# Substitutions in a nanobody modelled against a DUF86 domain-containing protein

The starting design was a 118-residue nanobody (VHH), modelled with all three complementarity-determining regions (CDRs) against a largely helical face of a DUF86 domain-containing protein from Actinomycetes. The structures were computed, so every effect on binding described here is a prediction rather than a measurement.

Target sequence: MRTDAELAREALAHLDILRAHLDRGDYSDVLISDAVNMRLAAAIEVIERTSDDFRERAFGDRWKDIWSTRNRIAHGYAAVDGTILRATIENDLPAFESALRILLT

Starting nanobody: EVQLVESGGGLVQAGGSLRLSCAASGFIFSLSPMGWYRQAPGKQRVVVASIDYRGSTNYPDSVKGRFTISRDNAKNTVYLQMNSLKPEDTAVYYCAKRRYRDGEPLHWGQGTQVTVSS

The predicted pose of the binder on its target:
């Protein structure tokens, strides 16, 4: 049984790989964006397995929106406006990662 | 397409200050490590400041305490504040987007000339 801390570290590992994909090309390239989106979804799925208390402390009411992002990716909606997901990654991913790192200290 | 456009270079007397700007486009700026490099005539291009996506900075001893790199993710811009300039700081200064995995420069701007007169 993995602890909240172990799950948070796994999610952060997915985000590391996400950033490494962006070394290889831009989000406008569908191969890059598919890889980035899958890592984002995987990170969120790992966090869904943490305790309710961990998610409340990390994200509060924002967890619903974070989970909604994962659902958009997981439903295979290839016509999802890449502009919306790009903006989410650009504007919200740093805060998502920071919230996890703060709780791991 | 990655574009990096430097500005703010020029002629300044020793002891003076300049602020360089680098406007970035064509990539997700907020997730990208960035750097400032310089190249004096006949020399290799060397790093003078780096900043990662979290805002952590690094400087070689030759400029530490005099140069400050910063970023503004809302404006997709990275800056280099250069204080207490010396003639040996004379060079073409380049902005670079760096690789996340190992920090090596991936894309370069065209450069801006900085000349420090004694």
């Amino acid at each position: 049984m993995r602890t909240d801390a172990e799950l948070a570290r796994e999610a952060l590992a997915h985000l590391d790989i996400l950033r490494a994909h962006l070394d290889r090309g831009d989000y406008s390239d569908v191969l890059i964006s598919d890889a980035v989106n899958m890592r984002l979804a995987a990170a969120i799925e790992v966090i869904e397995r943490t305790s309710d208390d961990f998610r409340e402390r990390a994200f509060g009411d924002r967890w619903k929106d974070i989970w909604s992002t994962r659902n958009r990716i997981a439903h295979g909606y290839a016509a999802v406006d890449g502009t919306i997901l790009r903006a989410t990654i650009e504007n919200d991913l740093p805060a998502f990662e920071s919230a996890l790192r703060i709780l791991l200290t | 397409e990655v574009q990096l456009v430097e500005s703010g270079g020029g002629l300044v007397q020793a002891g003076g200050s300049l602020r360089l700007s680098c406007a970035a486009s064509g990539f997700i700026f907020s997730l990208s490590p960035m750097g400032w490099y310089r190249q004096a005539p006949g020399k290799q291009r060397v790093v003078v400041a780096s900043i990662d996506y979290r805002g952590s900075t690094n400087y070689p001893d030759s400029v530490k305490g005099r140069f400050t790199i910063s970023r503004d993710n809302a404006k997709n811009t990275v800056y280099l504040q250069m204080n207490s300039l010396k003639p040996e700081d004379t060079a073409v200064y380049y902005c670079a987007k760096r690789r996340y995995r190992d920090g090596e420069p991936l894309h370069w701007g065209q450069g801006t000339q900085v000349t420090v007169s004694s």

Residues are numbered sequentially along each chain, not by an antibody scheme. In CDR1, Ile28 lay against target Tyr27, Arg86 and Glu90, Ser30 hydrogen-bonded to the backbone of target Glu90, and Leu31 covered target Leu93 and Pro94. In CDR2, Tyr53 spanned target Arg19 and Glu97, while Arg54 sat near the like charge of target Arg101. In CDR3, Arg99, Tyr100 and the binder's own Arg101 met the target helix bearing Asp16, Arg19, Ala20 and Asp23.

Each round was compared with the parent sequence, meaning the best design up to that point.

## Round 1: R99F and Y100F

The CDR3 substitutions R99F and Y100F ranked far lower than the starting design. Binder Arg99 had rested against target Asp23, and Tyr100 had hydrogen-bonded to target Asp16. The phenylalanines removed a positive charge and a hydroxyl beside these acidic residues. The variant could not be placed reliably on the target, and either loss may have contributed.

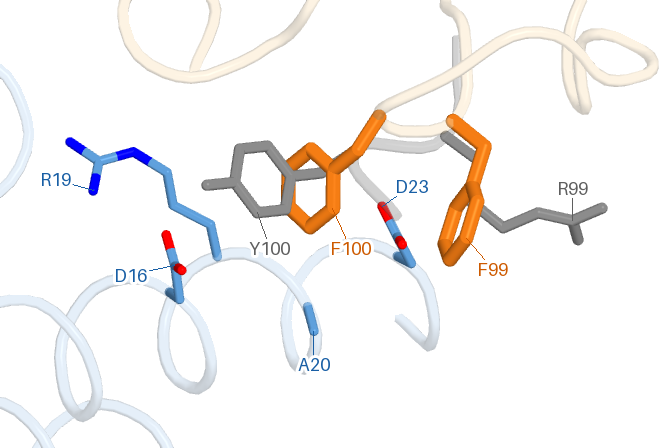
R99F and Y100F overlaid on the parent pose near target Asp16, Arg19, Ala20 and Asp23, with old side chains gray, new ones orange and target residues blue. Dashes in these pictures mark polar contacts in a single prediction; the text counts only contacts that most of the models share.

## Round 2: R99L and L106I

Combining R99L with L106I was predicted to be severely damaging. Both CDR3 positions had met target Asp23, Leu106 only marginally, and no dependable binding mode emerged afterwards. Placing leucine beside a carboxylate was the larger chemical change, but its effect was not isolated.

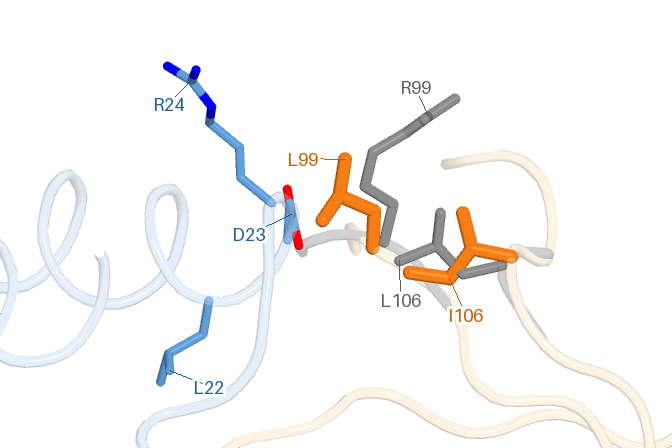
R99L and L106I overlaid on the parent pose near target Leu22, Asp23 and Arg24.

## Round 3: Y53L

Y53L in CDR2 was expected to reduce affinity. The tyrosine had contacted target Arg19 and Glu97 and hydrogen-bonded to the latter, whereas leucine kept only the Arg19 contact. This suggested that the position benefits from a polar group able to reach the glutamate.

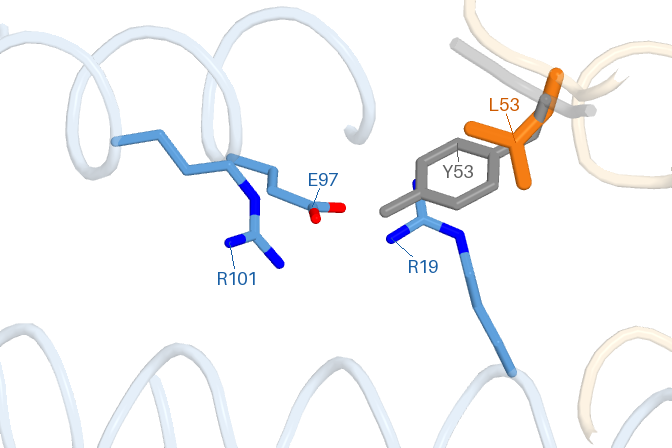
Y53L with target Arg19, Glu97 and Arg101.

## Round 4: F27Q and R99Y

With F27Q and R99Y, the modelled interface deteriorated sharply. Binder Phe27 in CDR1 had only grazed target Asp26 and Arg86, while Arg99 had lain against target Asp23. The variant's orientation was uncertain, so a poor fit of tyrosine could not be distinguished from a disturbance of CDR1.

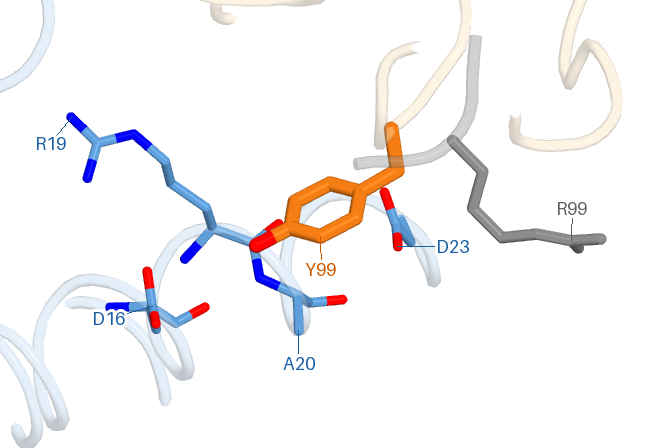
R99Y overlaid on the parent pose near target Asp16, Arg19, Ala20 and Asp23.

## Round 5: R99K

The single substitution R99K ranked lower than the parent sequence. Lysine preserved both the positive charge and the contact with target Asp23, so the contacts did not explain the decline. Charge alone was apparently insufficient to reproduce arginine's contribution.

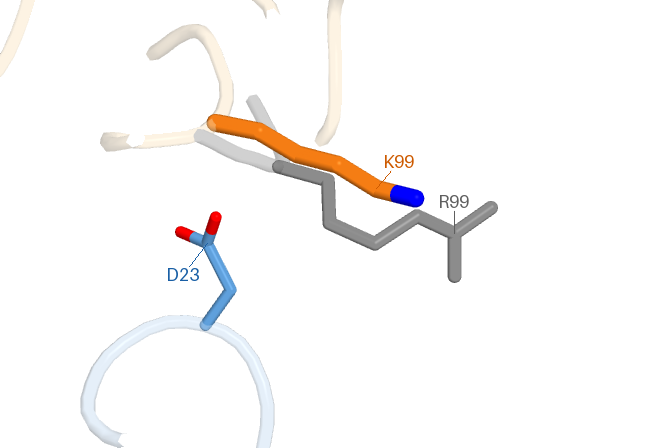
R99K beside target Asp23.

## Round 6: F27Y, S30R and K97M

Together, F27Y, S30R and K97M were predicted to be strongly deleterious. Binder Phe27 had been peripheral and Lys97 had just reached target Leu22, but Ser30 had bonded directly to the backbone of target Glu90. A long arginine may have been hard to accommodate there, although the model was too uncertain to assign a cause.

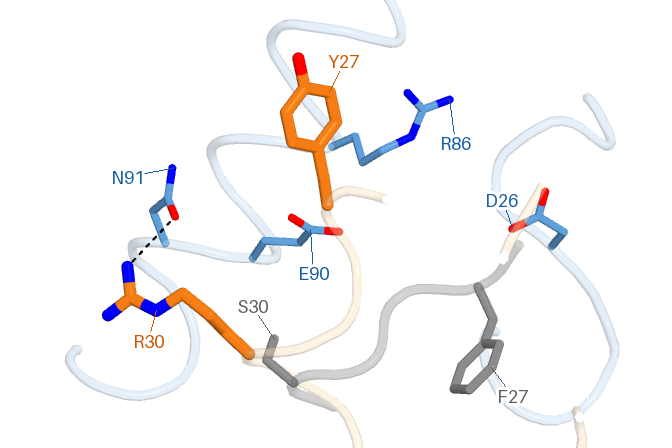
S30R and F27Y with target Asp26, Arg86, Glu90 and Asn91.

## Round 7: R54Y, K97I and Y100I

The variant carrying R54Y, K97I and Y100I ranked far lower. It removed a possible repulsion between binder Arg54 and target Arg101, but also the lysine near target Leu22 and the tyrosine bonded to target Asp16. No credible complex was obtained, leaving the value of each substitution unresolved.

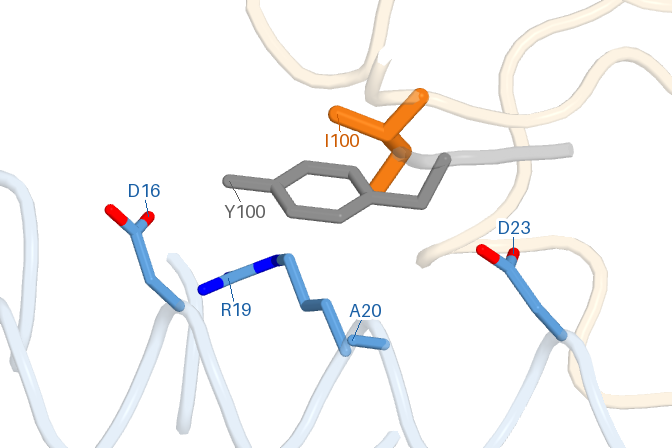
Y100I overlaid on the parent pose near target Asp16, Arg19, Ala20 and Asp23.

## Round 8: Y100M

On its own, Y100M was expected to reduce affinity greatly. Binder Tyr100 had engaged target Asp16 and Arg19 and made a backbone hydrogen bond to target Asp23. With methionine, the nanobody had no well-defined placement. One possibility is that a flexible, unbranched side chain supported the local CDR3 conformation poorly.

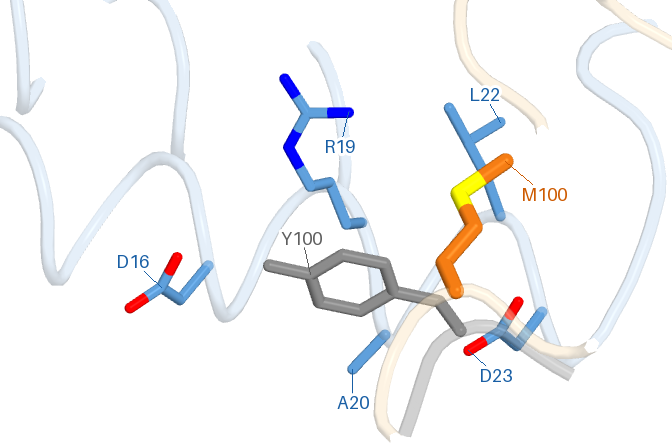
Y100M with target Asp16, Arg19, Ala20, Leu22 and Asp23.

## Round 9: G26D and E104R

The pair G26D and E104R was predicted to be beneficial and was carried into a new parent sequence. Binder position 26 stayed in marginal contact with target Asp26 and lost its faint contact with target Arg86. Position 104 had no persistent target contact before or after. The contacts therefore did not account for the gain, which might have reflected loop conformation or longer-range electrostatics.

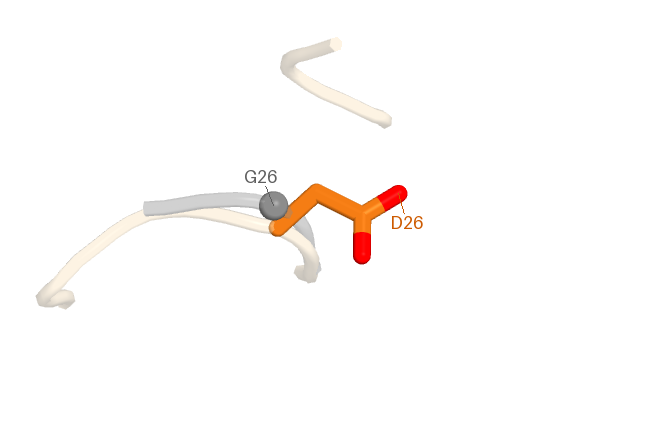
G26D, with no target residue close enough to be drawn.

## Round 10: Y100V

Y100V was predicted to be roughly neutral and was not retained. Valine lost the hydrogen bond to target Asp16 but lay against target Arg19, Ala20 and Asp23, keeping the backbone bond to Asp23. Elsewhere, binder Tyr53 gained a hydrogen bond to target Arg19, while binder Arg101 lost a salt bridge to target Asp16 and approached the like charge of target Arg24. These gains and losses appeared to cancel, implying that the tyrosine was not essential.

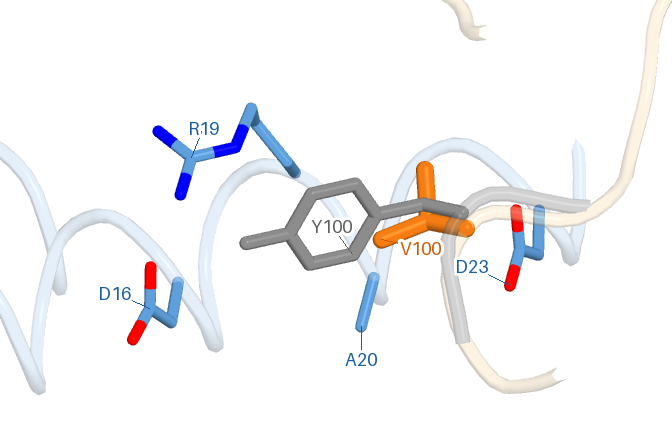
Y100V with target Asp16, Arg19, Ala20 and Asp23.

## Round 11: R99T

The modelled interface deteriorated with R99T. Threonine still touched target Asp23, so no lost contact explained the result. A short, neutral side chain may have complemented the aspartate less well than arginine's guanidinium group.

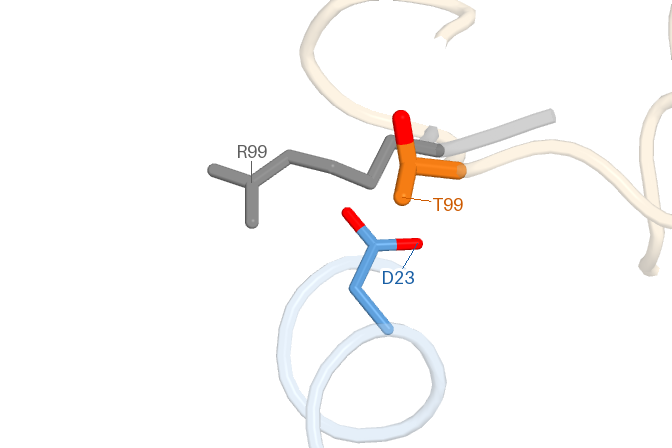
R99T beside target Asp23.

## Round 12: D26G and R99Y

D26G with R99Y ranked far below the parent sequence. The restored glycine still skimmed target Asp26, and binder Tyr99 still met target Asp23, leaving no clear explanation in the contacts. The result echoed the earlier variants with an aromatic residue at position 99, although part of the round 9 change had also been reversed.

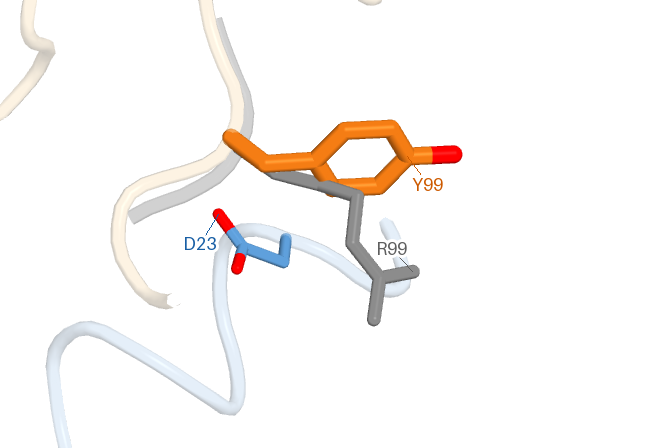
R99Y beside target Asp23.

## Round 13: K97Q, R101F and L106N

Introducing K97Q, R101F and L106N was predicted to be highly damaging. Binder Arg101 had formed a salt bridge with target Asp16, contacted Ala20 and made a backbone hydrogen bond to Asp23, whereas binder Lys97 and Leu106 had hardly reached the target. Phenylalanine cannot form that salt bridge, but the variant gave no trustworthy geometry, and the combined changes may also have reshaped CDR3.

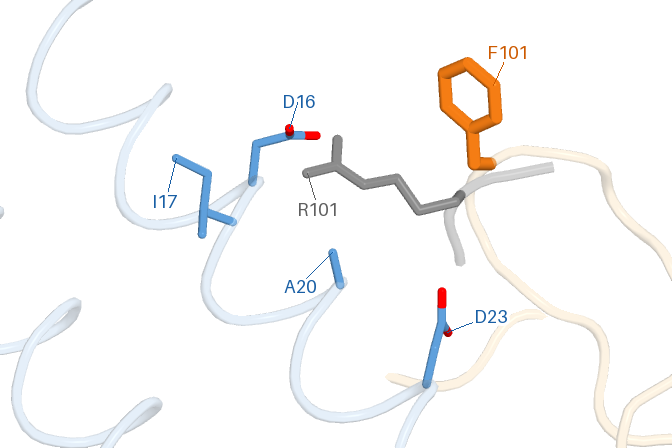
R101F overlaid on the parent pose near target Asp16, Ile17, Ala20 and Asp23.

## Round 14: K97V and R99N

K97V and R99N were together expected to reduce affinity substantially. The original residues had sat by target Leu22 and Asp23, respectively, and the new contacts could not be established. Removing two positive charges near an acidic surface was a plausible, unconfirmed cause.

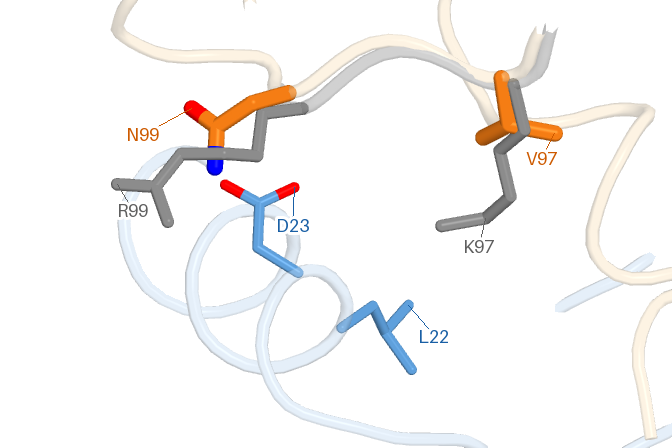
K97V and R99N overlaid on the parent pose near target Leu22 and Asp23.

## Round 15: R99P and Y100L

The modelled interface deteriorated severely with R99P and Y100L. This segment had contacted target Asp16, Arg19 and Asp23, and the variant's position on the target was unreliable. Proline restricts the backbone and might have disrupted the neighbouring backbone bond to Asp23, but leucine could also have been responsible.

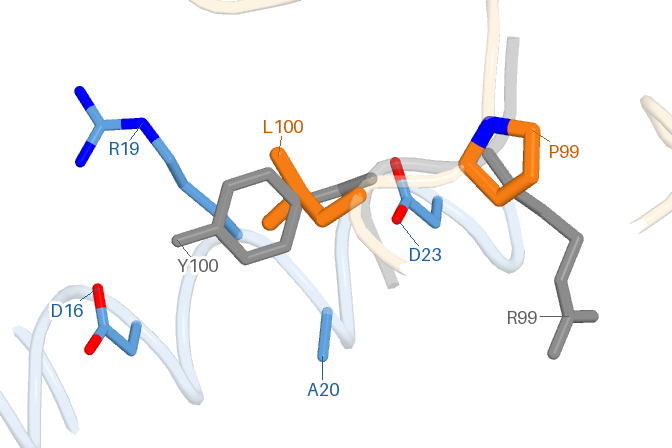
R99P and Y100L with target Asp16, Arg19, Ala20 and Asp23.

## Round 16: S30F

S30F alone was predicted to be strongly deleterious. Serine had been close enough to hydrogen-bond to the backbone of target Glu90, and no convincing complex formed in the model with phenylalanine. Together with the variant containing S30R, this suggested limited room for a large side chain.

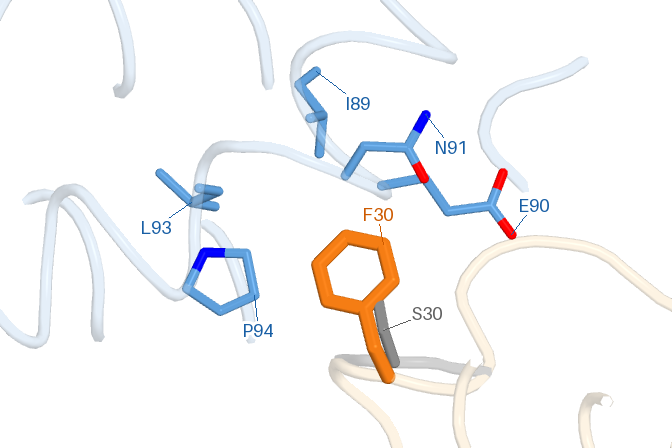
S30F overlaid on the parent pose near target Ile89, Glu90, Asn91, Leu93 and Pro94.

## Round 17: S30V, Y53H and R99T

The combination of S30V, Y53H and R99T ranked higher and became the parent sequence. Binder Val30 exchanged serine's hydrogen bond for packing against target Glu90 and Pro94. His53 kept the contact with target Arg19 and the hydrogen bond to Glu97, and Thr99 remained against target Asp23.

Neighbouring contacts also shifted. Binder Ile28 and Leu31 reached target Ile89, with Leu31 leaving Pro94, and binder Tyr100 gained a hydrogen bond to target Arg19. Binder Arg101 lost its salt bridge to target Asp16 and its contact with Ala20. Closer nonpolar packing by CDR1 may have driven the gain, but no substitution could be credited individually, and R99T alone had ranked lower.

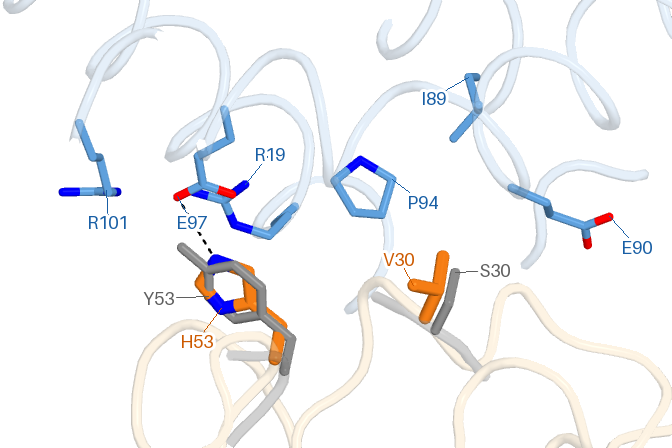
S30V and Y53H with target Arg19, Ile89, Glu90, Pro94 and Glu97.

## Round 18: Y100V

In this new background, Y100V was expected to enhance affinity and was retained. Valine gave up tyrosine's hydrogen bonds to target Asp16 and Arg19, but preserved the packing against Arg19 and Ala20 and the backbone bond to Asp23. Binder His53 additionally settled against target Glu97. Unlike in round 10, the parent already lacked the salt bridge from binder Arg101, so valine may have cost less here.

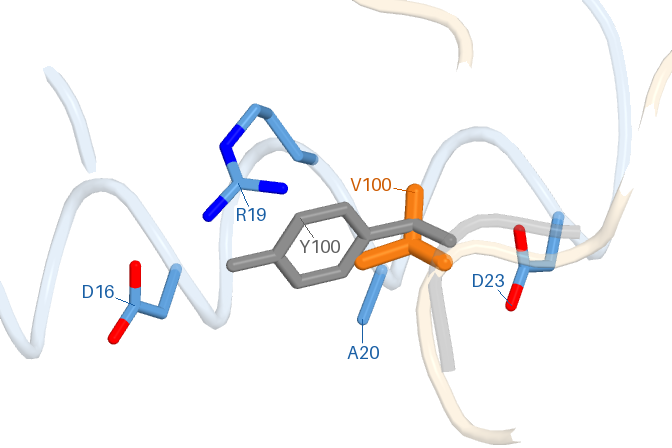
Y100V with target Asp16, Arg19, Ala20 and Asp23.

## The resulting design and the target's preferences

The best design came from round 18 and carried G26D, S30V, Y53H, R99T, Y100V and E104R. It ranked far higher than the starting nanobody, and its interface was predicted with confidence.

Final nanobody: EVQLVESGGGLVQAGGSLRLSCAASDFIFVLSPMGWYRQAPGKQRVVVASIDHRGSTNYPDSVKGRFTISRDNAKNTVYLQMNSLKPEDTAVYYCAKRTVRDGRPLHWGQGTQVTVSS

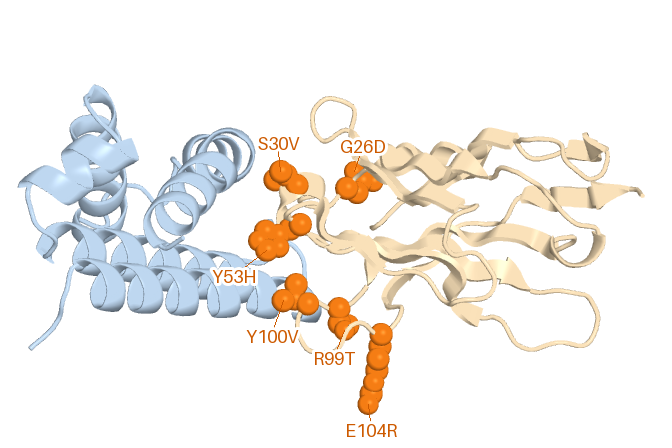
The whole final complex, with the target pale blue, the binder pale orange and side chains that differ from the start as orange spheres.

The predictions favored an aliphatic CDR1 surface, with binder Ile28, Val30 and Leu31 covering target Leu22, Tyr27, Ile89, Glu90, Leu93 and Pro94. Position 30 suited a small side chain and disfavored phenylalanine. At binder position 53, they favored a ring capable of hydrogen bonding, histidine or tyrosine, between target Arg19 and Glu97, where leucine ranked lower. Binder Arg54 remained against target Arg101 despite their like charges and was never replaced in isolation.

In CDR3, the favored designs kept backbone hydrogen bonds from positions 100 and 101 to target Asp23. At position 100, compact valine matched or surpassed tyrosine depending on the background, whereas methionine was strongly disfavored. At position 99, arginine ranked above lysine and threonine in single substitutions, and threonine was carried forward only alongside S30V and Y53H. The predictions argued against aromatic residues, leucine, asparagine or proline at position 99, and against replacing binder Lys97 or Phe27, although that evidence came entirely from combined substitutions.